Designing a minibinder for an L1 transposable element protein

The site posed a mixed chemical problem. Aromatic side chains lay among arginines, lysines and a few acidic groups, spread over helices, strands and loops, so a binder had to cover the rings while accommodating the polar atoms beside them. The target was an L1 transposable element RRM domain-containing protein from Nototheniidae, and the starting design was a helical minibinder of 67 residues. All structures and outcomes came from computer prediction, with nothing measured in a lab.

Target sequence, possibly one domain of the protein: MKSELEDMKQEMYQKLSANSALTQAHETRLEEAEKQIDEVETVNMAMSDALIKSMKQQRAMQGKLVDLEGRSRRNNMRIYGVPEEKEGNSVPDFVDQLLRTELALPDTNLQIQRAHRAVARKLERNAPPRSIVVNFLEFNIKEKVLKKAWEKKILMEGRRLSFDHDYATEVVLKRKAYVGIKRVLKEKNIRFQTPLDRMRIHWDSGTRTYDSAQDAAQELRRRGFSVEIPDRNASELYPEIENLHQTKTWQRVGESSAGGDGTASRARKRLQEYERIPPETN

Starting binder sequence: MDISGMSEEALVELLRRNLGIENMDDAENYVLMVMSNGISSLTDAEYYVELLMEQRELFFEELEEEQ

Computed backbone of the complex, before any changes:
């Protein structure tokens, strides 16, 4: 008579007990997964910090290479237009004789340390002769030779030889950065010059020399000019470096002291996700 | 614009016209230096030649002041 109700009660209690055990097991698995996520986040932050440090070191090393290139080229001069193979077996001896003869410097010790043809460039049919790079021991001697070479026009096999500084890549880039400033100064009829990698501006208040386009642009903006210049900041090369320190902090949903029995609801969601997407173990 | 395939004569006329170089001997000299340095962009070549012209003008201006 009441045995059917008792059977239903027993079956219901057994299902509740099994469901409670399953819920507790899933809570344990979730706690383990949350711990592993914390460990991954900790490692990820450590790796991000190491990566940022490595990128800063690479940027510093590249800056040192650029500086060393500039210092090594400071005492260099380039000679353009010398026919290939005209230099014979000893480029330094050829250059020394050329400069002494053509610039009337017979009693000057030029102190040429090295001279060679420039490194290969893209091949062109009927390409001009490769330039000759000449390294002088003394900067002042290099400058004296260069000034005399610019005053005198030297011909070789019917062609004018040209002489110039050996510009470092950094110097070329710095000089390119002035283009926007030059445009503004030309529009306003303000005299300027760009000696090597600097800019000299002849203001009404006096002449000022700026070591970079950034410095000159700052002064122009202070005076009310609108000017744009290329940004050569190394951090723009790796914009993600600056963003790695701005990761959002995880906040646990339901970690608050609300204390409500949300465990069953969360367990039900987690069970659905795991059971609906079985692993590829077959 | 890619200039790496241009003849020396074509490049001389292009840069002379674009930069207003009056002396043909100077234009030929600048082109020799552009080609010898392997510059393949017209924009880069124009910047390079403009810088050469400005630097040489500064040099001769300073030379006159010293005399």
């Amino acid at each position: 008579m009441k045995s059917e109700l008792e059977d239903m009660k027993q079956e219901m209690y057994q299902k509740l007990s099994a469901n409670s055990a399953l819920t507790q097991a899933h809570e344990t698995r979730l706690e383990e997964a949350e711990k592993q996520i914390d460990e991954v986040e900790t490692v990820n932050m450590a790796m991000s910090d190491a990566l940022i440090k490595s990128m800063k070191q690479q940027r510093a090393m590249q800056g040192k290479l650029v500086d060393l290139e500039g210092r090594s080229r400071r005492n260099n001069m380039r000679i353009y237009g010398v026919p290939e193979e005209k230099e014979g077996n000893s480029v330094p001896d050829f250059v020394d004789q050329l400069l002494r003869t053509e610039l009337a410097l017979p009693d000057t010790n030029l102190q040429i340390q090295r001279a060679h043809r420039a490194v290969a460039r893209k091949l062109e049919r009927n390409a001009p002769p490769r330039s000759i790079v000449v390294n002088f021991l003394e900067f002042n001697i290099k400058e004296k030779v260069l000034k005399k070479a610019w005053e005198k026009k030297i011909l070789m096999e019917g062609r004018r030889l040209s002489f110039d500084h050996d510009y470092a890549t950094e110097v070329v880039l710095k000089r390119k950065a002035y283009v926007g400033i030059k445009r503004v100064l030309k529009e306003k009829n303000i005299r300027f010059q760009t000696p090597l990698d600097r800019m000299r501006i002849h203001w009404d208040s006096g002449t000022r020399t700026y070591d970079s386009a950034q410095d000159a642009a700052q002064e122009l903006r202070r005076r009310g000019f609108s000017v744009e210049i290329p940004d050569r900041n190394a951090s723009e090369l790796y914009p993600e470096i600056e963003n790695l320190h701005q990761t959002k902090t995880w906040q646990r949903v339901g970690e608050s002291s609300a204390g409500g029995d949300g465990t069953a609801s969360r367990a039900r969601k987690r069970l659905q996700e795991y059971e609906r997407i079985p692993p590829e173990t077959n | 614009m890619d200039i790496s395939g241009m003849s020396e004569e074509a490049l001389v006329e292009l840069l002379r016209r674009n930069l207003g170089i009056e002396n043909m001997d100077d234009a030929e000299n600048y082109v020799l230096m552009v080609m010898s340095n392997g510059i393949s962009s017209l924009t880069d070549a124009e910047y390079y030649v403009e810088l050469l012209m400005e630097q040489r003008e500064l040099f001769f201006e300073e030379l006159e002041e010293e005399q």

The first mutant changed the binder's methionine 33 to alanine and leucine 58 to arginine, and was predicted to bind far more weakly than the start. Met33, in helix 2, had rested against the target's Tyr80, Ser162 and Asp164, and Leu58, in helix 3, against its Pro195. The mutant could not be placed reliably on the target. Alanine may have left a gap, or arginine may have suited the nonpolar proline ring poorly. The starting design was kept.

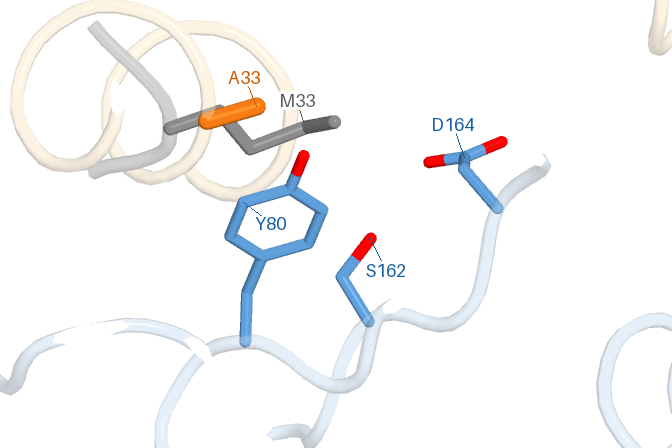
Binder methionine 33 to alanine, with the old side chain in gray, the new one in orange, and target Tyr80, Ser162 and Asp164 in blue. Throughout, dashed lines are the polar contacts of just the one model drawn; only those that persist from model to model count as bonds in the text.

Leucine 32 to glutamate, leucine 58 to isoleucine and phenylalanine 59 to tryptophan together made a much poorer predicted binder. The original side chains had covered separate target patches: Leu32 met Tyr80 and Pro128, Leu58 met Pro195, and Phe59 met Lys147 and Trp150. No trustworthy bound arrangement emerged, so the added charge, altered branching and larger ring all remained possible causes. None was retained.

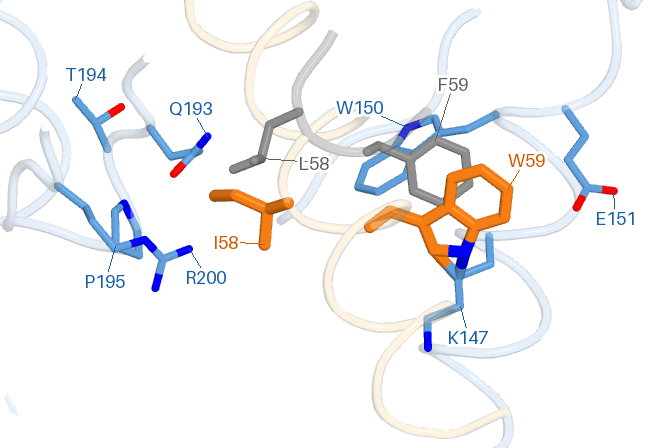
Binder phenylalanine 59 to tryptophan and leucine 58 to isoleucine, with target residues including Lys147, Trp150 and Pro195.

With methionine 33 to glutamine, tyrosine 48 to glutamine and glutamine 55 to asparagine, predicted affinity was far lower than at the start. Binder Met33 had lain on the target's strands, Tyr48 had grazed its Tyr80, and Gln55 had leaned on its Tyr167. The new complex was too uncertain to interpret, and the loss could not be assigned to any one replacement. The start remained the best design so far.

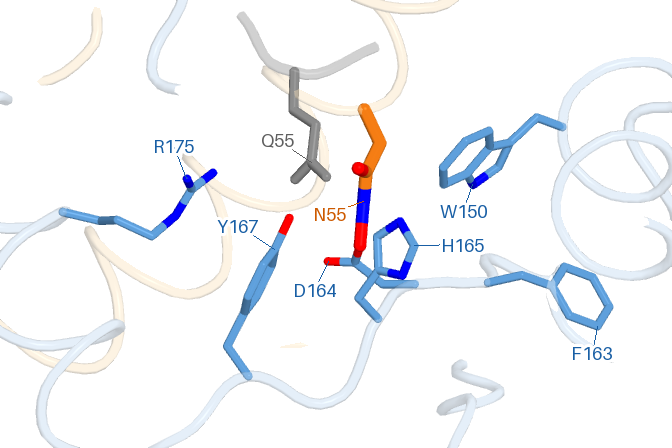
Binder glutamine 55 to asparagine, with target residues including Asp164, Tyr167 and Arg175.

Changing phenylalanine 59 to tyrosine gave a mutant predicted to bind far more tightly. The ring still lay against the target's Lys147 and Trp150, but now also touched Glu151 and formed a hydrogen bond with it. Tyrosine adds only a hydroxyl, which apparently satisfied this polar neighbor without sacrificing aromatic packing. Elsewhere, binder Leu52, Gln55 and Phe60 gained contact with target Tyr167, Pro195 and Trp150, respectively, and binder Arg56 no longer sat close to the similarly charged target Arg160. This became the best design so far.

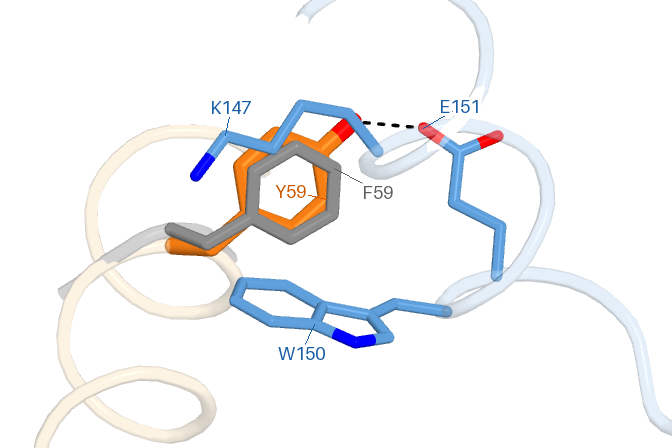
Binder phenylalanine 59 to tyrosine, with target Lys147, Trp150 and Glu151.

On that background, tyrosine 48 to glutamine and leucine 63 to lysine raised predicted affinity. Both helix 3 residues had been marginal, with Tyr48 brushing the target's Tyr80 and Tyr167, and Leu63 just reaching its Glu151. Gln48 made no lasting contact, whereas Lys63 formed a salt bridge with Glu151. Binder Asn29 also gained hydrogen bonds to the target backbone at Arg160 and Leu161, although binder Leu32, Met33 and Leu52 each lost some packing. The new charge pair was a plausible cause, but it was not tested alone. Both replacements were carried forward.

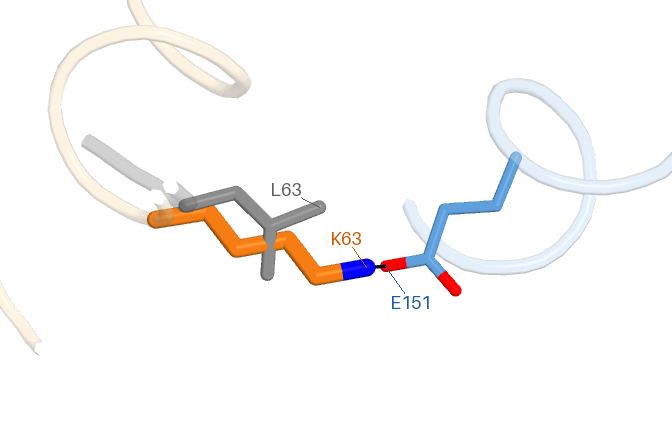
Binder leucine 63 to lysine, with target Glu151.

The next mutant combined leucine 32 to isoleucine, arginine 56 to lysine and tyrosine 59 to arginine, and was a far poorer predicted binder than the best design so far. Leu32 had touched the target's Tyr80 and Gly81, Arg56 its Trp150, and Tyr59 its Lys147, Trp150 and Glu151. The prediction gave no dependable placement for the mutant. Losing the ring at position 59 may have mattered, though the two milder replacements could not be excluded. All were discarded.

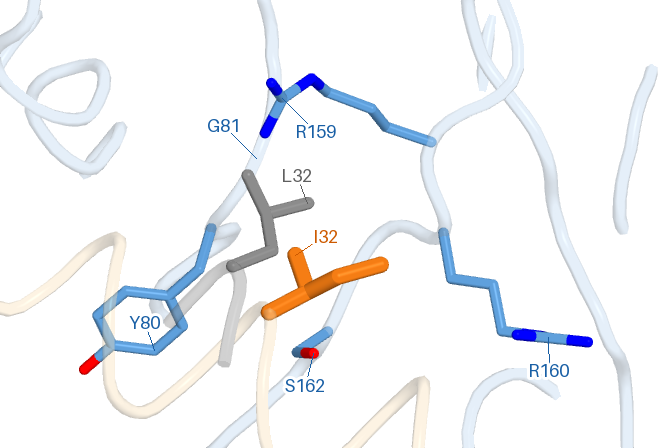
Binder leucine 32 to isoleucine, with target residues including Tyr80 and Gly81.

Asparagine 29 to serine, paired with glutamine 55 to aspartate, lowered predicted affinity sharply. Binder Asn29 had hydrogen bonded to the target backbone at Arg160 and Leu161, and Gln55 had done so at Thr194 and Leu196. Ser29 kept only a hydrogen bond to target Ser162. Asp55 instead bonded to target Tyr167 and formed a salt bridge with Arg175, while binder Asp25 lost its bridge to target Arg160. The shorter side chains probably could not reach the same backbone groups, and the new contacts apparently did not compensate. Neither replacement was kept.

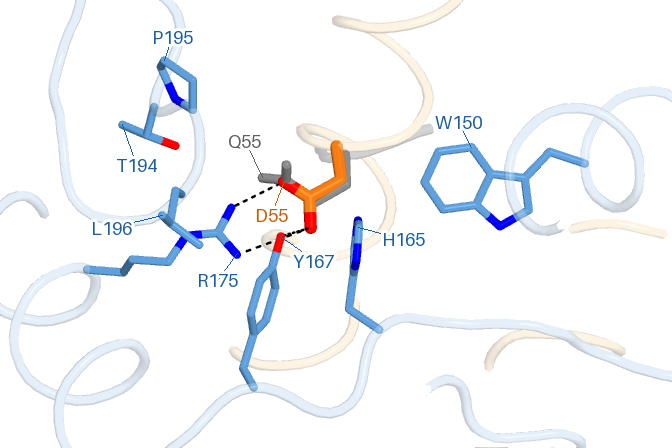
Binder glutamine 55 to aspartate, with target residues including Tyr167, Arg175, Thr194 and Leu196.

Methionine 33 to glutamine, tyrosine 47 to histidine and leucine 52 to valine produced a better predicted binder. Gln33 preserved methionine's contact with target Tyr80 and added hydrogen bonds to Ser162 and Asp164, suggesting that an amide suited this partly polar strand surface. His47 lay against target Lys176 as tyrosine had, and Val52 kept contact with target Asp164 but left Trp150. Binder Glu50 also gained a salt bridge with target Lys182, and binder Arg56 a hydrogen bond to target Ser162. All three replacements went forward, with their separate contributions unresolved. Gln33 had also appeared in the third mutant, so that earlier loss probably depended on its companions or background.

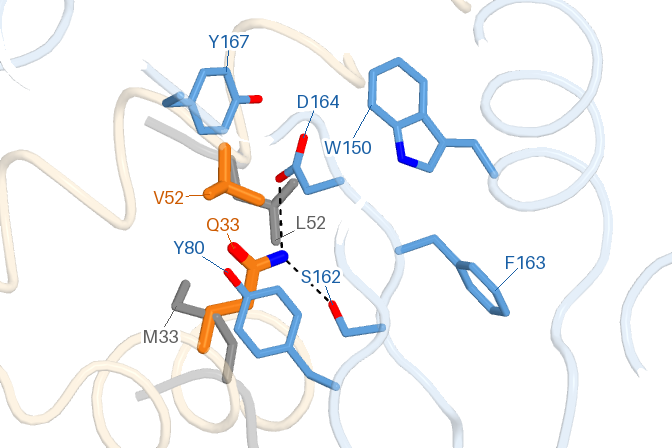
Binder methionine 33 to glutamine and leucine 52 to valine, with target residues including Tyr80, Trp150, Ser162 and Asp164.

Glutamate 8 to glutamine and leucine 51 to methionine left predicted affinity about the same. Position 8, in helix 1, gave up its salt bridge to target Arg159. Met51 retained leucine's contacts with target Tyr167 and Arg175 and also reached Val172. Either both effects were small or they offset each other, and the best design so far stayed unchanged.

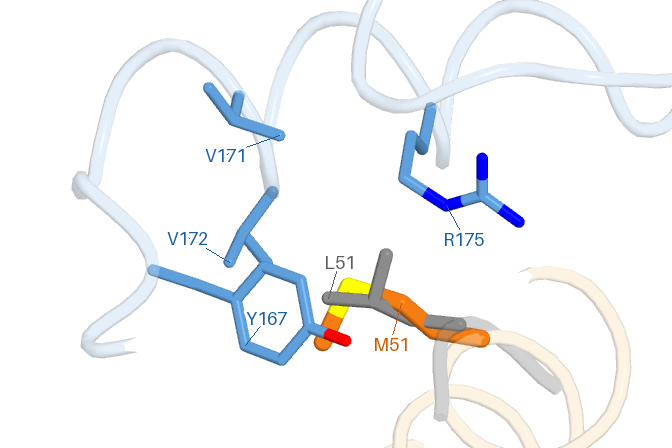
Binder leucine 51 to methionine, with target Tyr167, Val171, Val172 and Arg175.

A mutant carrying asparagine 29 to tryptophan and lysine 63 to glutamate was predicted to bind much more weakly. Trp29 lay against the target's Trp150, Ser162 and Phe163 and still bonded to Ser162, but lacked asparagine's hydrogen bonds to the Arg160 and Leu161 backbone. Nearby, binder Asp25 and Asp26 lost their salt bridges to target Arg160. Glu63 no longer paired with target Glu151, as expected of like charges. Bulk in helix 2 and charge reversal in helix 3 could each have contributed, and both were dropped.

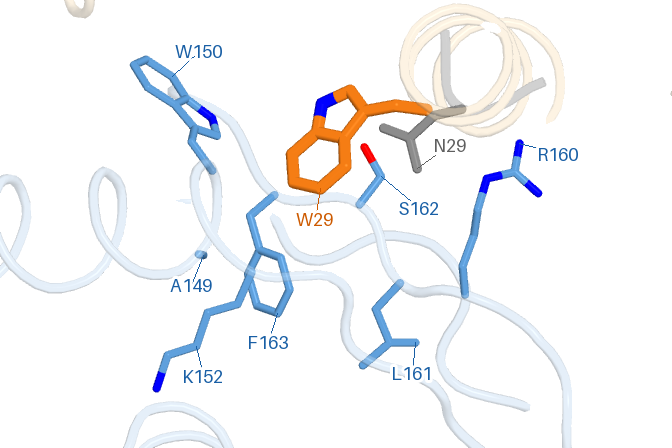
Binder asparagine 29 to tryptophan, with target residues including Trp150, Arg160, Leu161, Ser162 and Phe163.

Returning tyrosine 59 to phenylalanine lowered predicted affinity. The ring still met the target's Lys147 and Trp150, but its packing and hydrogen bond with Glu151 disappeared, as did some polar contacts elsewhere. This isolated reversal supported the inference that the hydroxyl was useful, although the loss was smaller than the earlier gain. Tyr59 stayed.

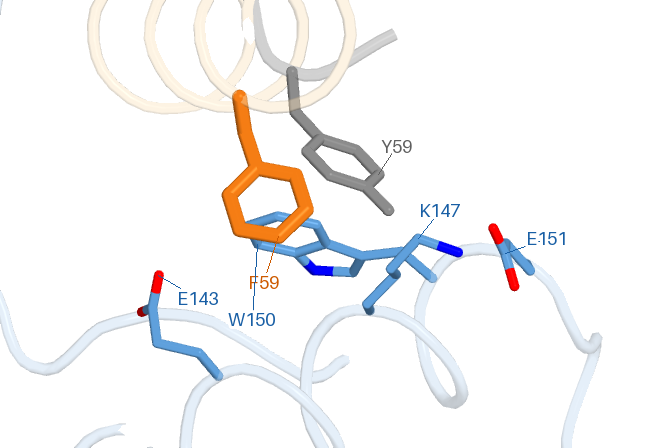
Binder tyrosine 59 to phenylalanine, with target Glu143, Lys147, Trp150 and Glu151.

Glutamate 8 to arginine made no appreciable difference to predicted binding. A salt bridge with target Arg159 gave way to neighboring positive charges, so the contacts alone did not explain the tolerance. Perhaps water screened these flexible side chains. Glu8 was retained.

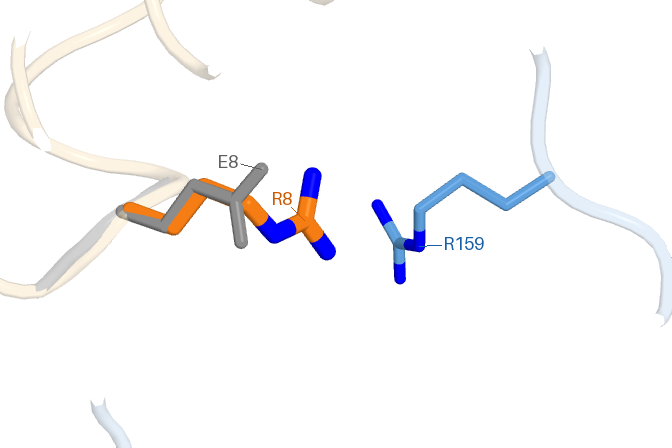
Binder glutamate 8 to arginine, with target Arg159.

After the change of glutamate 62 to glutamine, predicted affinity was essentially level. Glu62, in helix 3, had formed a salt bridge with target Arg200, which the neutral amide only skimmed. That pair therefore seemed to contribute little, and the replacement was not adopted.

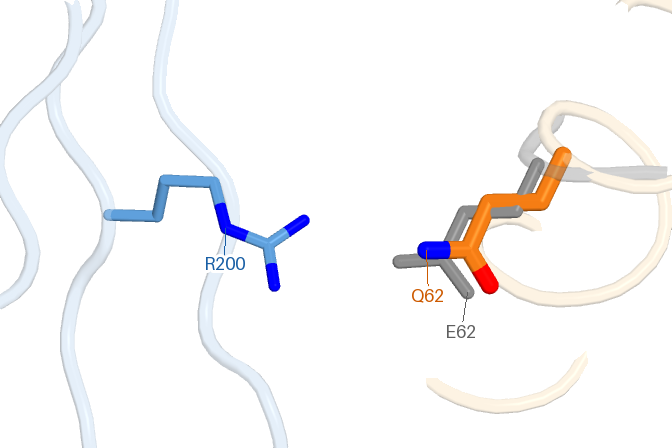
Binder glutamate 62 to glutamine, with target Arg200.

Aspartate 26 to glutamine, asparagine 29 to tyrosine and leucine 58 to phenylalanine yielded a far poorer predicted binder. Gln26 lost the salt bridge to target Arg160. Tyr29 bonded to the target backbone at Phe163 rather than at Arg160 and Leu161, and Phe58 met target Arg200 instead of Gln193 and Pro195. The binder shifted on the target, and its Gln55 lost contact with target Tyr167 and the Thr194 backbone. The larger rings may have forced that movement, though the lost charge could also have mattered. The mutant was set aside.

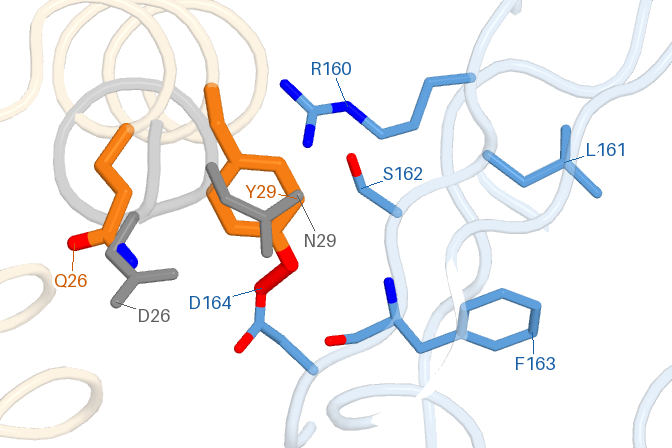
Binder asparagine 29 to tyrosine and aspartate 26 to glutamine, with target Arg160, Leu161, Ser162, Phe163 and Asp164.

The best design overall was the eighth mutant, predicted to bind far more tightly than the start through a confidently modelled interface. It carried methionine 33 to glutamine, tyrosine 47 to histidine, tyrosine 48 to glutamine, leucine 52 to valine, phenylalanine 59 to tyrosine and leucine 63 to lysine.

Final binder sequence: MDISGMSEEALVELLRRNLGIENMDDAENYVLQVMSNGISSLTDAEHQVELVMEQRELYFEEKEEEQ

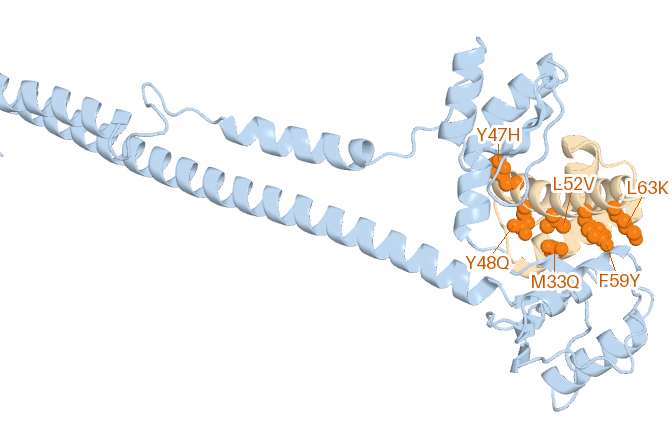
The whole final complex, with the target in pale blue, the binder in pale orange, and side chains that differ from the start as orange spheres.

The predictions favored side chains that combined packing with well-placed hydrogen bonds. The clearest case was tyrosine at binder position 59, with its ring against target Lys147 and Trp150 and its hydroxyl reaching Glu151. Evidence elsewhere came from combined replacements and was less certain. It favored asparagine at binder position 29 and glutamine at 55 for bonding to the target backbone, glutamine at 33 between target Tyr80, Ser162 and Asp164, and lysine at 63 opposite target Glu151. It also supported keeping binder Leu32 and Leu58 against target Tyr80 and Pro195, respectively, and binder Asp25 and Asp26 beside target Arg160. Salt bridges from binder positions 8 and 62 appeared dispensable. The predictions argued against removing the hydroxyl at 59 and, more tentatively, against large rings at 29, shorter side chains at 29 and 55, alanine at 33, charges at 32 and 58, and an acid at 63.